# Nanobody swaps against a thiol:disulfide interchange protein, one candidate at a time

The target is the thiol:disulfide interchange protein from Flavobacteriales (possibly a single domain of it).

Target sequence: MKNLKIYLICFATINFSLLLSQDKIPSINLKTIDGKTINTKSLSNKNGLTVYSFWATWCVPCINELDDIDKDIEKWKEANVNVIAVSTDDSRTKRRVRPMINGKNWDFAIYLDENQDLKRALNISGIPHTIVVKGNKIIYRRIGYKPGDEKNLYEFILSQKEKYDEKT

Starting nanobody, numbered straight along the chain: EVQLQASGGGLVQPGGSLRLSCAASGITFSGYLVSWYRQAPGKQREVVATILDDGDAFYQDSVEGRFTISRDMAKNTVYLQMNSLKPEDTAVYFCNADSAESGSLYYWGQGTQVTVSS

Here is the predicted structure of the unmutated complex.
Amino acid sequence: MKNLKIYLICFATINFSLLLSQDKIPSINLKTIDGKTINTKSLSNKNGLTVYSFWATWCVPCINELDDIDKDIEKWKEANVNVIAVSTDDSRTKRRVRPMINGKNWDFAIYLDENQDLKRALNISGIPHTIVVKGNKIIYRRIGYKPGDEKNLYEFILSQKEKYDEKT
Amino acid sequence: EVQLQASGGGLVQPGGSLRLSCAASGITFSGYLVSWYRQAPGKQREVVATILDDGDAFYQDSVEGRFTISRDMAKNTVYLQMNSLKPEDTAVYFCNADSAESGSLYYWGQGTQVTVSS
Repeated sequence: MKNLKIYLICFATINFSLLLSQDKIPSINLKTIDGKTINTKSLSNKNGLTVYSFWATWCVPCINELDDIDKDIEKWKEANVNVIAVSTDDSRTKRRVRPMINGKNWDFAIYLDENQDLKRALNISGIPHTIVVKGNKIIYRRIGYKPGDEKNLYEFILSQKEKYDEKT
Repeated sequence: EVQLQASGGGLVQPGGSLRLSCAASGITFSGYLVSWYRQAPGKQREVVATILDDGDAFYQDSVEGRFTISRDMAKNTVYLQMNSLKPEDTAVYFCNADSAESGSLYYWGQGTQVTVSS
């Protein structure tokens, strides 16, 4: 008889812990490259997917990933995917972001997580780190980058678009 | 009218030195972030060095220790001292002034060619 109550308590605590996992994009304020505040809630892609790419000006593999995504950015736009590059540069390096961006022709959104609040809320310990979001739900994570990973990500996105389009 | 005049490029042997100058008219550099960019044929433009409005400077890894950005507020001029030049430094070099107050006030100078060749 007491065993049923124990199972219900364990089941409830397990479910509560799973609900506290980082399966959703939290509401966090970011900065635009011009220093204006924007909240992650306003970045939702209600008709498609959002890719968040966590990077920094000192992270060569991060920059390589973003360069590789930009080469094919029109295919991502056609798939109704918003690409958002989130800088994790801290107080020592955040002033490097705008000069670097001015030299790039990246055709996606760039925001700064200056205090690393979003990085911390997502339990991101290192970069590159890439997530895909549907609504506010995280449906994909990848740690690191090597050439070709952006193509695999695009294939994953297409597979999710097919599921989305098949609606029951 | 704002103008940035970049000069000091040229042909130099590997290991040599050049000093680039970016002189401004129509603005004063106080209150601007000033950067040197370079673009080699078939490559994207890349930031090489930046001097901030408070005088702090930062550099691309490949040039750190070899290049020095500085400014002379009395002459309203920013310099890029380029030492230990390598063939890989061959590019057109551009200066840019970016207003610290507003992200919409950008000014580009015309480029100056740097060629490092034996």

Every structure and every effect on binding described here is an estimate from computed models, and none of it has been tested at the bench.

## S99D

The first candidate changed S99, in the binder's CDR3. In the starting design, which is the first template, this serine's backbone hydrogen-bonds to the target's R98. The swap puts an acid where there was a small polar side chain.

Binding to the target was what got assessed for the S99D variant, and it was predicted to bind about as strongly as the template. D99 kept the same backbone hydrogen bond to R98. Probably the side chain matters little here because the backbone makes the contact. The template stayed as it was.

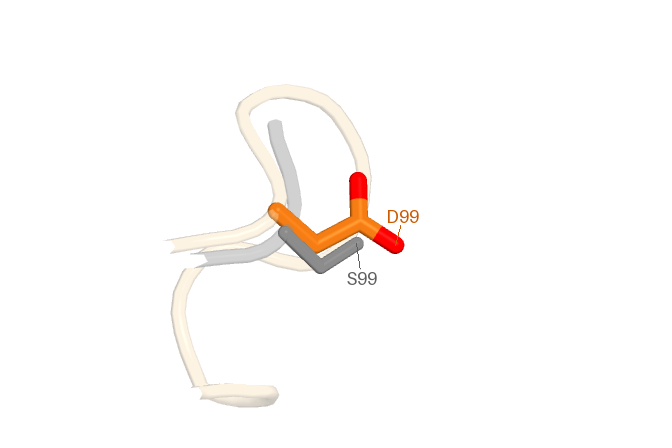
Close-up of S99D, with the old side chain gray and the new one orange; target residues are blue in these views, but none is close enough to be drawn here. Dashes in these pictures mark polar contacts in a single prediction; the text counts only contacts that most of the models share.

## S35T

S35 is in CDR1 and only just reached the target's P99. Threonine keeps the hydroxyl and adds a methyl group.

Predicted binding to the target after S35T: improved, tentatively. T35 still made only a light contact with P99. Elsewhere, the backbone of the binder's S102 gained a hydrogen bond to R98, while V47 lost its contact with the target's M100. The extra methyl may fill space a little better beside the proline, but the contacts don't fully explain the gain. S35T was carried forward into the template.

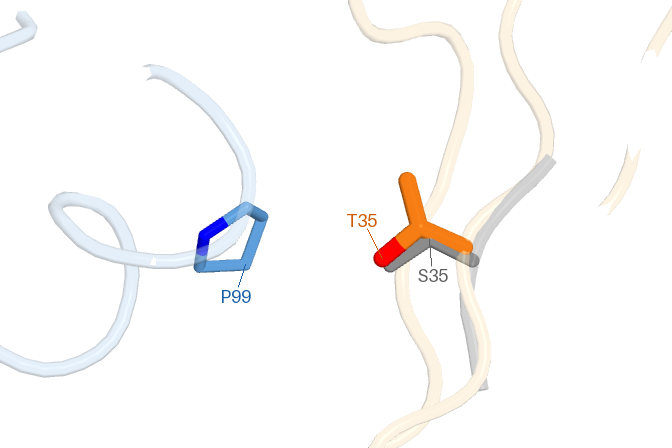
Close-up of S35T, with the target's P99 drawn.

## F58Q

F58, in CDR2, lay against two target arginines, R95 and R96. Glutamine is polar and uncharged, with no aromatic ring.

For this binder, F58Q was predicted to hinder binding, and by a large margin. Q58 still touched R96 but no longer reached R95. A likely reason is that glutamine gives up the ring's broad surface without bringing a negative charge to pair with the arginines. The template kept F58.

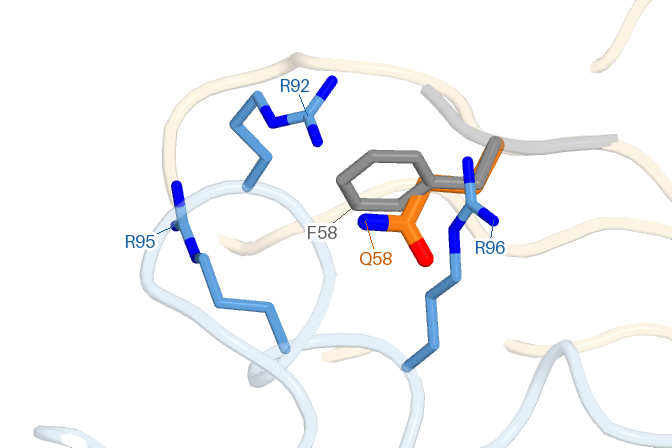
Close-up of F58Q, with the target's R92, R95 and R96 drawn.

## T35I + G103A

This candidate made two swaps. T35 in CDR1 had its light contact with P99, and G103 in CDR3 lightly touched the target's D34 and R98. Isoleucine trades the hydroxyl for more hydrocarbon, and alanine adds a methyl to a glycine.

T35I + G103A on the target: probable impairment, and a large one by prediction. The model couldn't place this variant with confidence, so there are no new contacts to trust. Both swaps add bulk at close-fitting spots, which may be the trouble, but the pair can't be separated. Neither was kept.

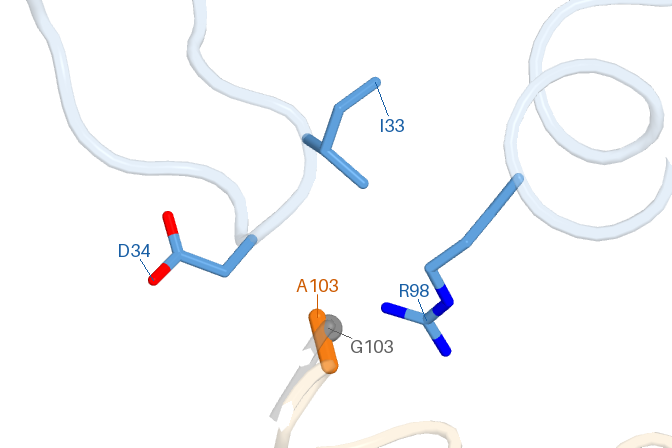
Close-up of G103A, with the target's I33, D34 and R98 drawn.

## S99Y

Back to S99 in CDR3, whose backbone still hydrogen-bonded to R98 in the template. Tyrosine brings a large aromatic ring with a hydroxyl.

Against the target, the S99Y variant was predicted to perform far worse than the template. No dependable pose came out of the modeling, so what happened to the R98 hydrogen bond is unknown and the contacts offer no explanation. S99 stayed.

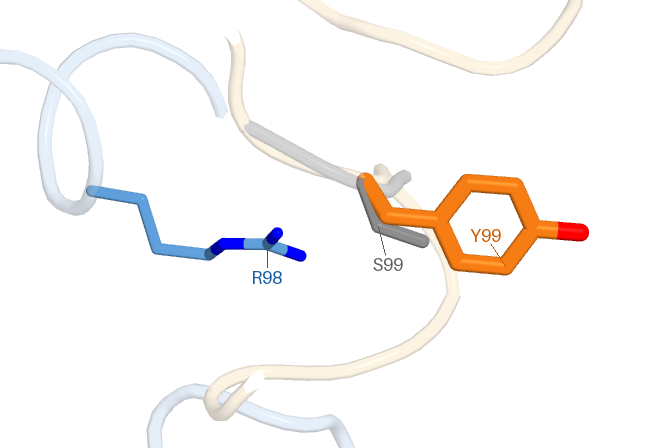
Close-up of S99Y, with the variant laid onto the earlier design's pose and the target's R98 drawn.

## T35G

T35 came up again, this time for glycine, which removes the side chain that touched P99.

Here is the call for T35G: predicted binding is down, plainly though not drastically. G35 had no lasting contact with the target. The backbone of G103 picked up a hydrogen bond to R98, but three contacts went missing: the hydrogen bond from the binder's Q44 to the target's K104, the salt bridge from D53 to R95, and the S99 backbone hydrogen bond to R98. Losing the side chain may have left a gap by the proline and a looser loop. The template kept T35.

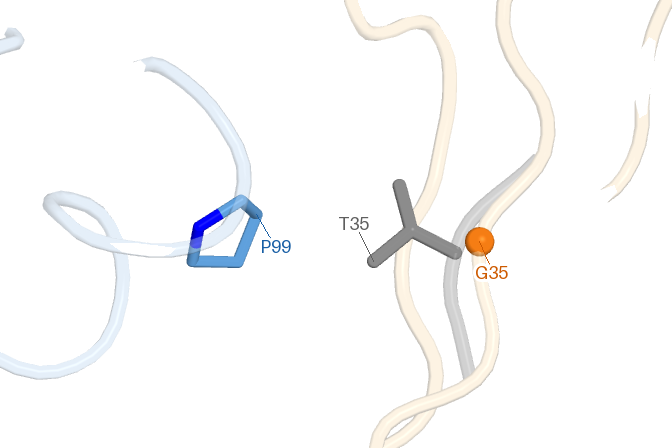
Close-up of T35G, with the target's P99 drawn.

## T35N

Same CDR1 position, same light touch on P99 to start from. Asparagine replaces threonine's methyl and hydroxyl with a larger, more polar amide.

The T35N variant was assessed for binding to the target, and it was predicted to bind far less strongly than the template. The modeled placement was too uncertain to read any contacts from. An amide is probably a poor match for a spot beside a nonpolar proline. T35 remained in the template.

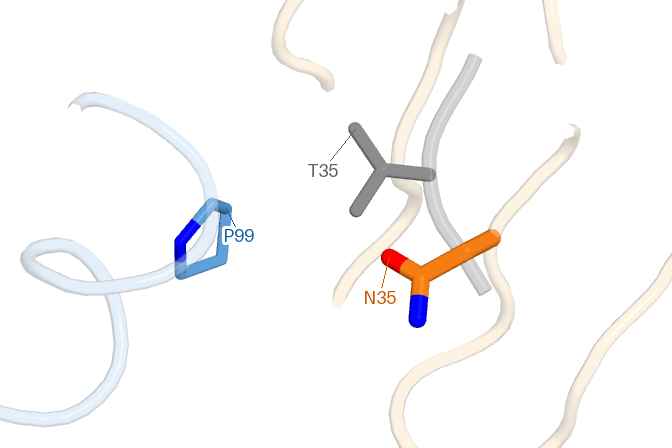
Close-up of T35N, with the target's P99 drawn.

## L33F + L52K

Two leucines changed together. L33, in CDR1, sat against P99, and L52, in CDR2, sat against R95. One became a larger aromatic, the other a positively charged lysine.

Predicted binding to the target after L33F + L52K: strongly reduced, tentatively. Neither new residue could be placed reliably. Lysine near R95 would set positive charge against positive charge, a plausible cause, though the bulkier F33 could equally have contributed. Both leucines stayed.

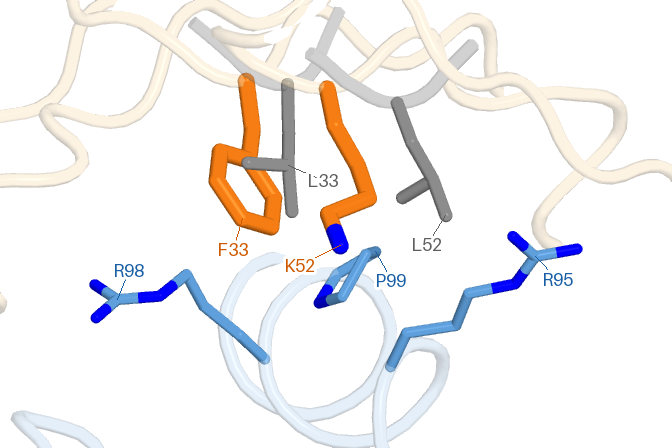
Close-up of L33F + L52K, with the target's R95, R98 and P99 drawn.

## D54S

D54 is in CDR2 and formed a salt bridge with R95. Serine is smaller and carries no charge.

For this binder, D54S was predicted to hinder binding badly. The model lost confidence in the pose, so S54 has no contacts to report. The simplest inference is that R95 needs a negative partner and serine can't be one. D54 was retained.

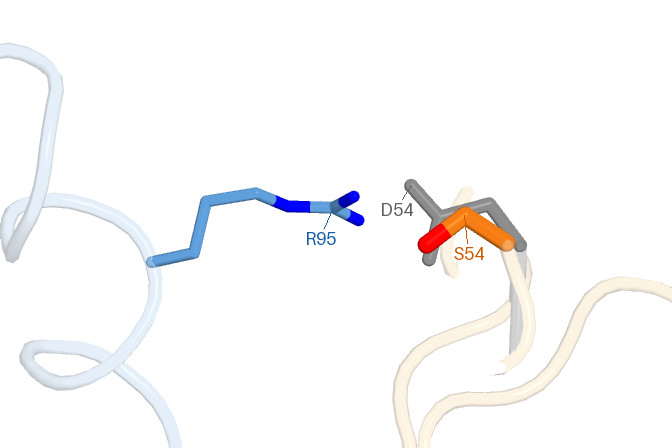
Close-up of D54S, with the variant laid onto the earlier design's pose and the target's R95 drawn.

## D53I

Next door in CDR2, D53 also formed a salt bridge with R95. Isoleucine is uncharged and greasy.

D53I on the target: probable impairment, again a large one by prediction. I53 made no lasting contact, the whole pose shifted, and the backbones of A100 and S102 in CDR3 lost their hydrogen bonds to R98. A hydrocarbon side chain can't stand in for an acid facing an arginine, which probably started the trouble. The template kept D53.

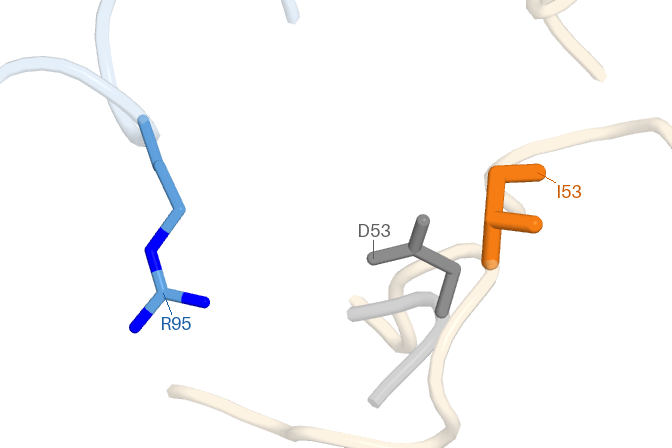
Close-up of D53I, with the target's R95 drawn.

## N96Y

N96, at the start of CDR3, only grazed the target's N102. Tyrosine offers a ring and a hydroxyl at the same spot.

Against the target, the N96Y variant was predicted to perform worse than the template. Locally it looked busier: Y96 hydrogen-bonded to N102 and lay against it, and R45 gained a hydrogen bond to N102's backbone. But Q44 lost its hydrogen bond to K104, and S102's backbone lost the one to R98. The larger side chain may have bought its own contacts at the expense of others. N96 stayed.

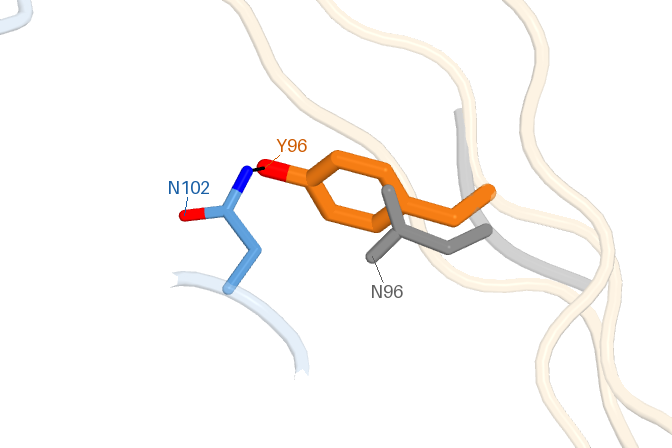
Close-up of N96Y, with the target's N102 drawn.

## S99F

S99 once more, with its backbone hydrogen bond to R98. Phenylalanine is tyrosine without the hydroxyl.

Here is the call for S99F: predicted binding is flat. F99 kept the backbone hydrogen bond to R98. That fits the idea that the backbone does the work here, and it means bulk alone can't explain the poor showing of S99Y. The contacts don't say what does. The template was left unchanged.

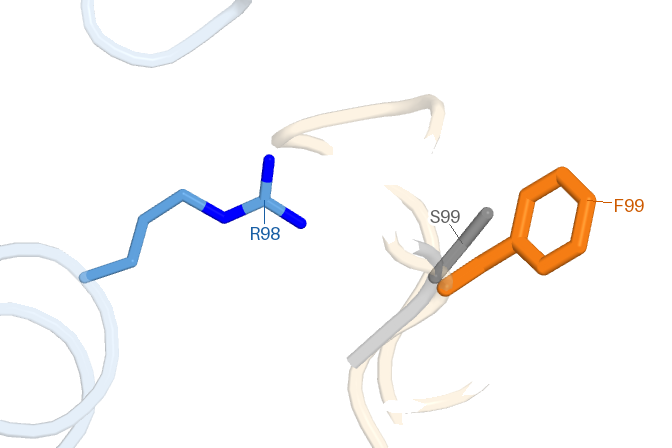
Close-up of S99F, with the target's R98 drawn.

## T35A + Y106E

T35 lightly touched P99, and Y106, late in CDR3, rested on N102. This candidate trimmed the first to alanine and turned the second into an acid.

Binding to the target was assessed for the T35A + Y106E variant, which was predicted to bind far less strongly than the template. No trustworthy pose emerged. Glutamate lacks the aromatic surface that covered N102, and alanine is smaller than threonine; either loss could matter, and the pair doesn't show which. Both original residues stayed.

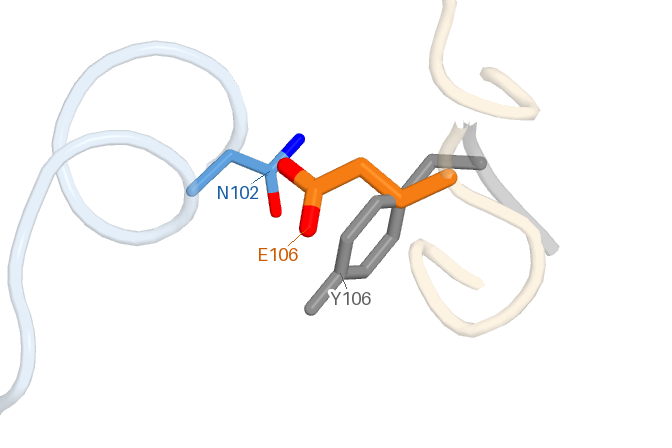
Close-up of Y106E, with the variant laid onto the earlier design's pose and the target's N102 drawn.

## L52F + F58D

Two CDR2 positions changed here. L52 sat against R95, and F58 lay across R95 and R96. The swaps put an aromatic at 52 and an acid at 58.

Predicted binding to the target after L52F + F58D: improved, tentatively. F52 still covered R95, while D58 formed a salt bridge with R96 and stayed in close contact with it. D56 picked up a salt bridge with R95 as D53 lost its own, and Q44 gained a hydrogen bond to the target's D67. An acid facing an arginine is a natural fit, but the gain belongs to the pair. Both swaps went into the template.

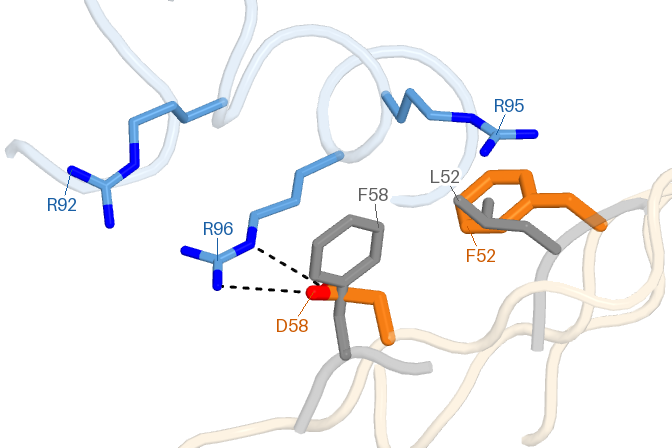
Close-up of L52F + F58D, with the target's R92, R95 and R96 drawn.

## T50Y

T50, in CDR2, sat against P99. Tyrosine is much larger and aromatic.

For this binder, T50Y was predicted to hinder binding. Y50 still covered P99, but Q44 lost its hydrogen bond to D67, D58 lost its close packing against R96, and S102's backbone let go of R98. The added bulk probably disturbed its surroundings. T50 was kept.

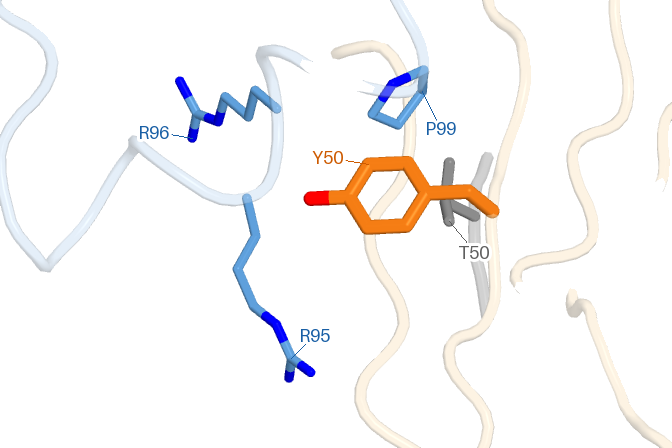
Close-up of T50Y, with the target's R95, R96 and P99 drawn.

## D58F + S104A

D58 held R96 through a salt bridge and close contact, while S104 in CDR3 had no lasting contact with the target. This candidate returned phenylalanine to 58 and put alanine at 104.

D58F + S104A on the target: probable impairment, by prediction. F58 still lay against R96, without the salt bridge. A104 lightly met R98 and W108 gained contact with N102, but S102's backbone hydrogen bond to R98 was gone. Losing the charge pair is the likeliest reason, though S104A came along with it. The template kept both D58 and S104.

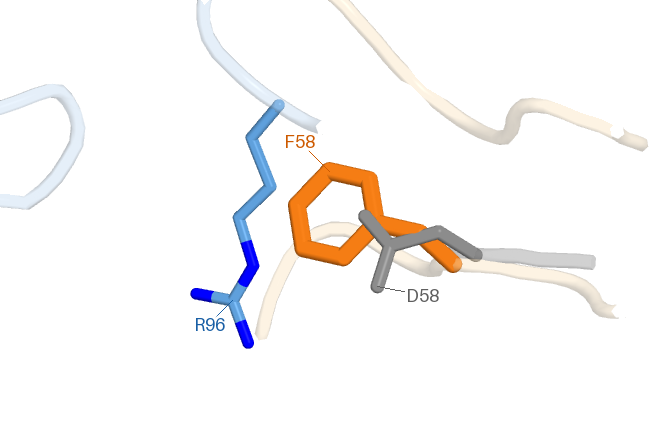
Close-up of D58F, with the target's R96 drawn.

## E101K + S102F

Both positions are in CDR3. E101 lightly touched D34, and S102 gave a backbone hydrogen bond to R98. The swaps reverse a charge and add an aromatic ring.

Against the target, the E101K + S102F variant was predicted to perform on par with the template. K101 had no lasting contact, and F102 lay against R98 in place of the backbone hydrogen bond. The new contact may have offset the lost one. The template didn't change.

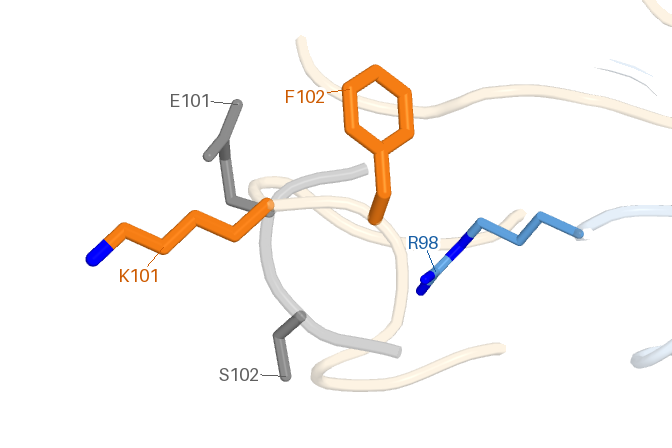
Close-up of S102F + E101K, with the old binder laid onto the new pose and the target's R98 drawn.

## L33I + S99I

L33 in CDR1 now only skimmed R98 and P99, and S99 still had its backbone hydrogen bond to R98. Both became isoleucine.

Here is the call for L33I + S99I: predicted binding is flat. I33 settled against R98, and I99 kept the backbone hydrogen bond. Leucine and isoleucine are close in size and greasiness, so a small effect at 33 is unsurprising. Neither swap was adopted.

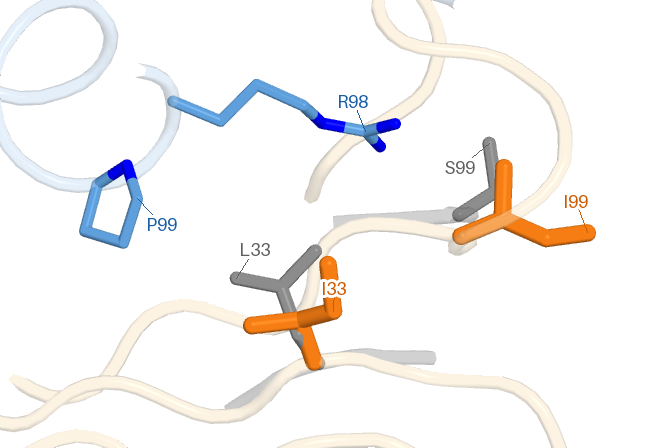
Close-up of L33I + S99I, with the target's R98 and P99 drawn.

## The best design

The best design overall carries S35T, L52F and F58D, and it was predicted to bind far more strongly than the starting nanobody.

Final nanobody: EVQLQASGGGLVQPGGSLRLSCAASGITFSGYLVTWYRQAPGKQREVVATIFDDGDADYQDSVEGRFTISRDMAKNTVYLQMNSLKPEDTAVYFCNADSAESGSLYYWGQGTQVTVSS

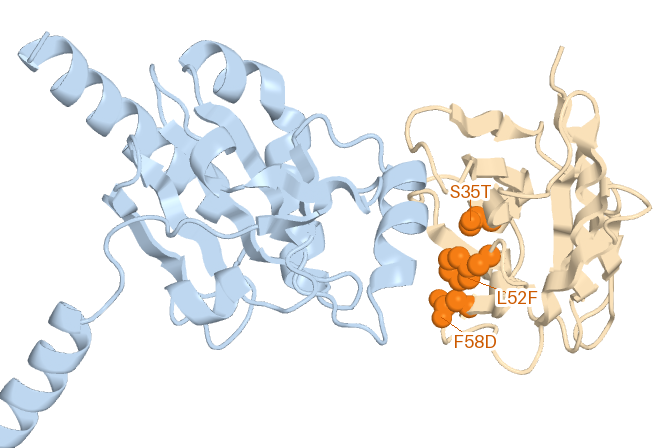
The whole final complex, with the target pale blue, the binder pale orange, and the side chains that differ from the start shown as orange spheres.

## What this target wants from a binder

The predictions favor acids facing the target's arginines. In the final model, D54 and D56 pair with R95, D58 with R96, and D98 with R98. Losing the acid at 53 or 54 was predicted to be very costly, even though D53's own salt bridge is absent from the final model. At 58, an acid looks best, phenylalanine weaker and glutamine poor, with the caution that both swaps between acid and phenylalanine came with a partner. At 52, a nonpolar side chain over R95 seems suitable; lysine is a risk, though it was only tried alongside L33F.

Around P99, the predictions favor a snug fit. Y37, V47 and T50 cover it, and position 35 seems to want threonine: serine and glycine ranked lower, asparagine much lower, and isoleucine and alanine failed in company with other swaps. Tyrosine at 50 looks too big.

In CDR3, the backbone contacts with R98 deserve protection. Position 99 tolerated aspartate and phenylalanine, and isoleucine in a pair, but not tyrosine. Be wary of swaps that add a contact locally, as N96Y did, while costing contacts elsewhere.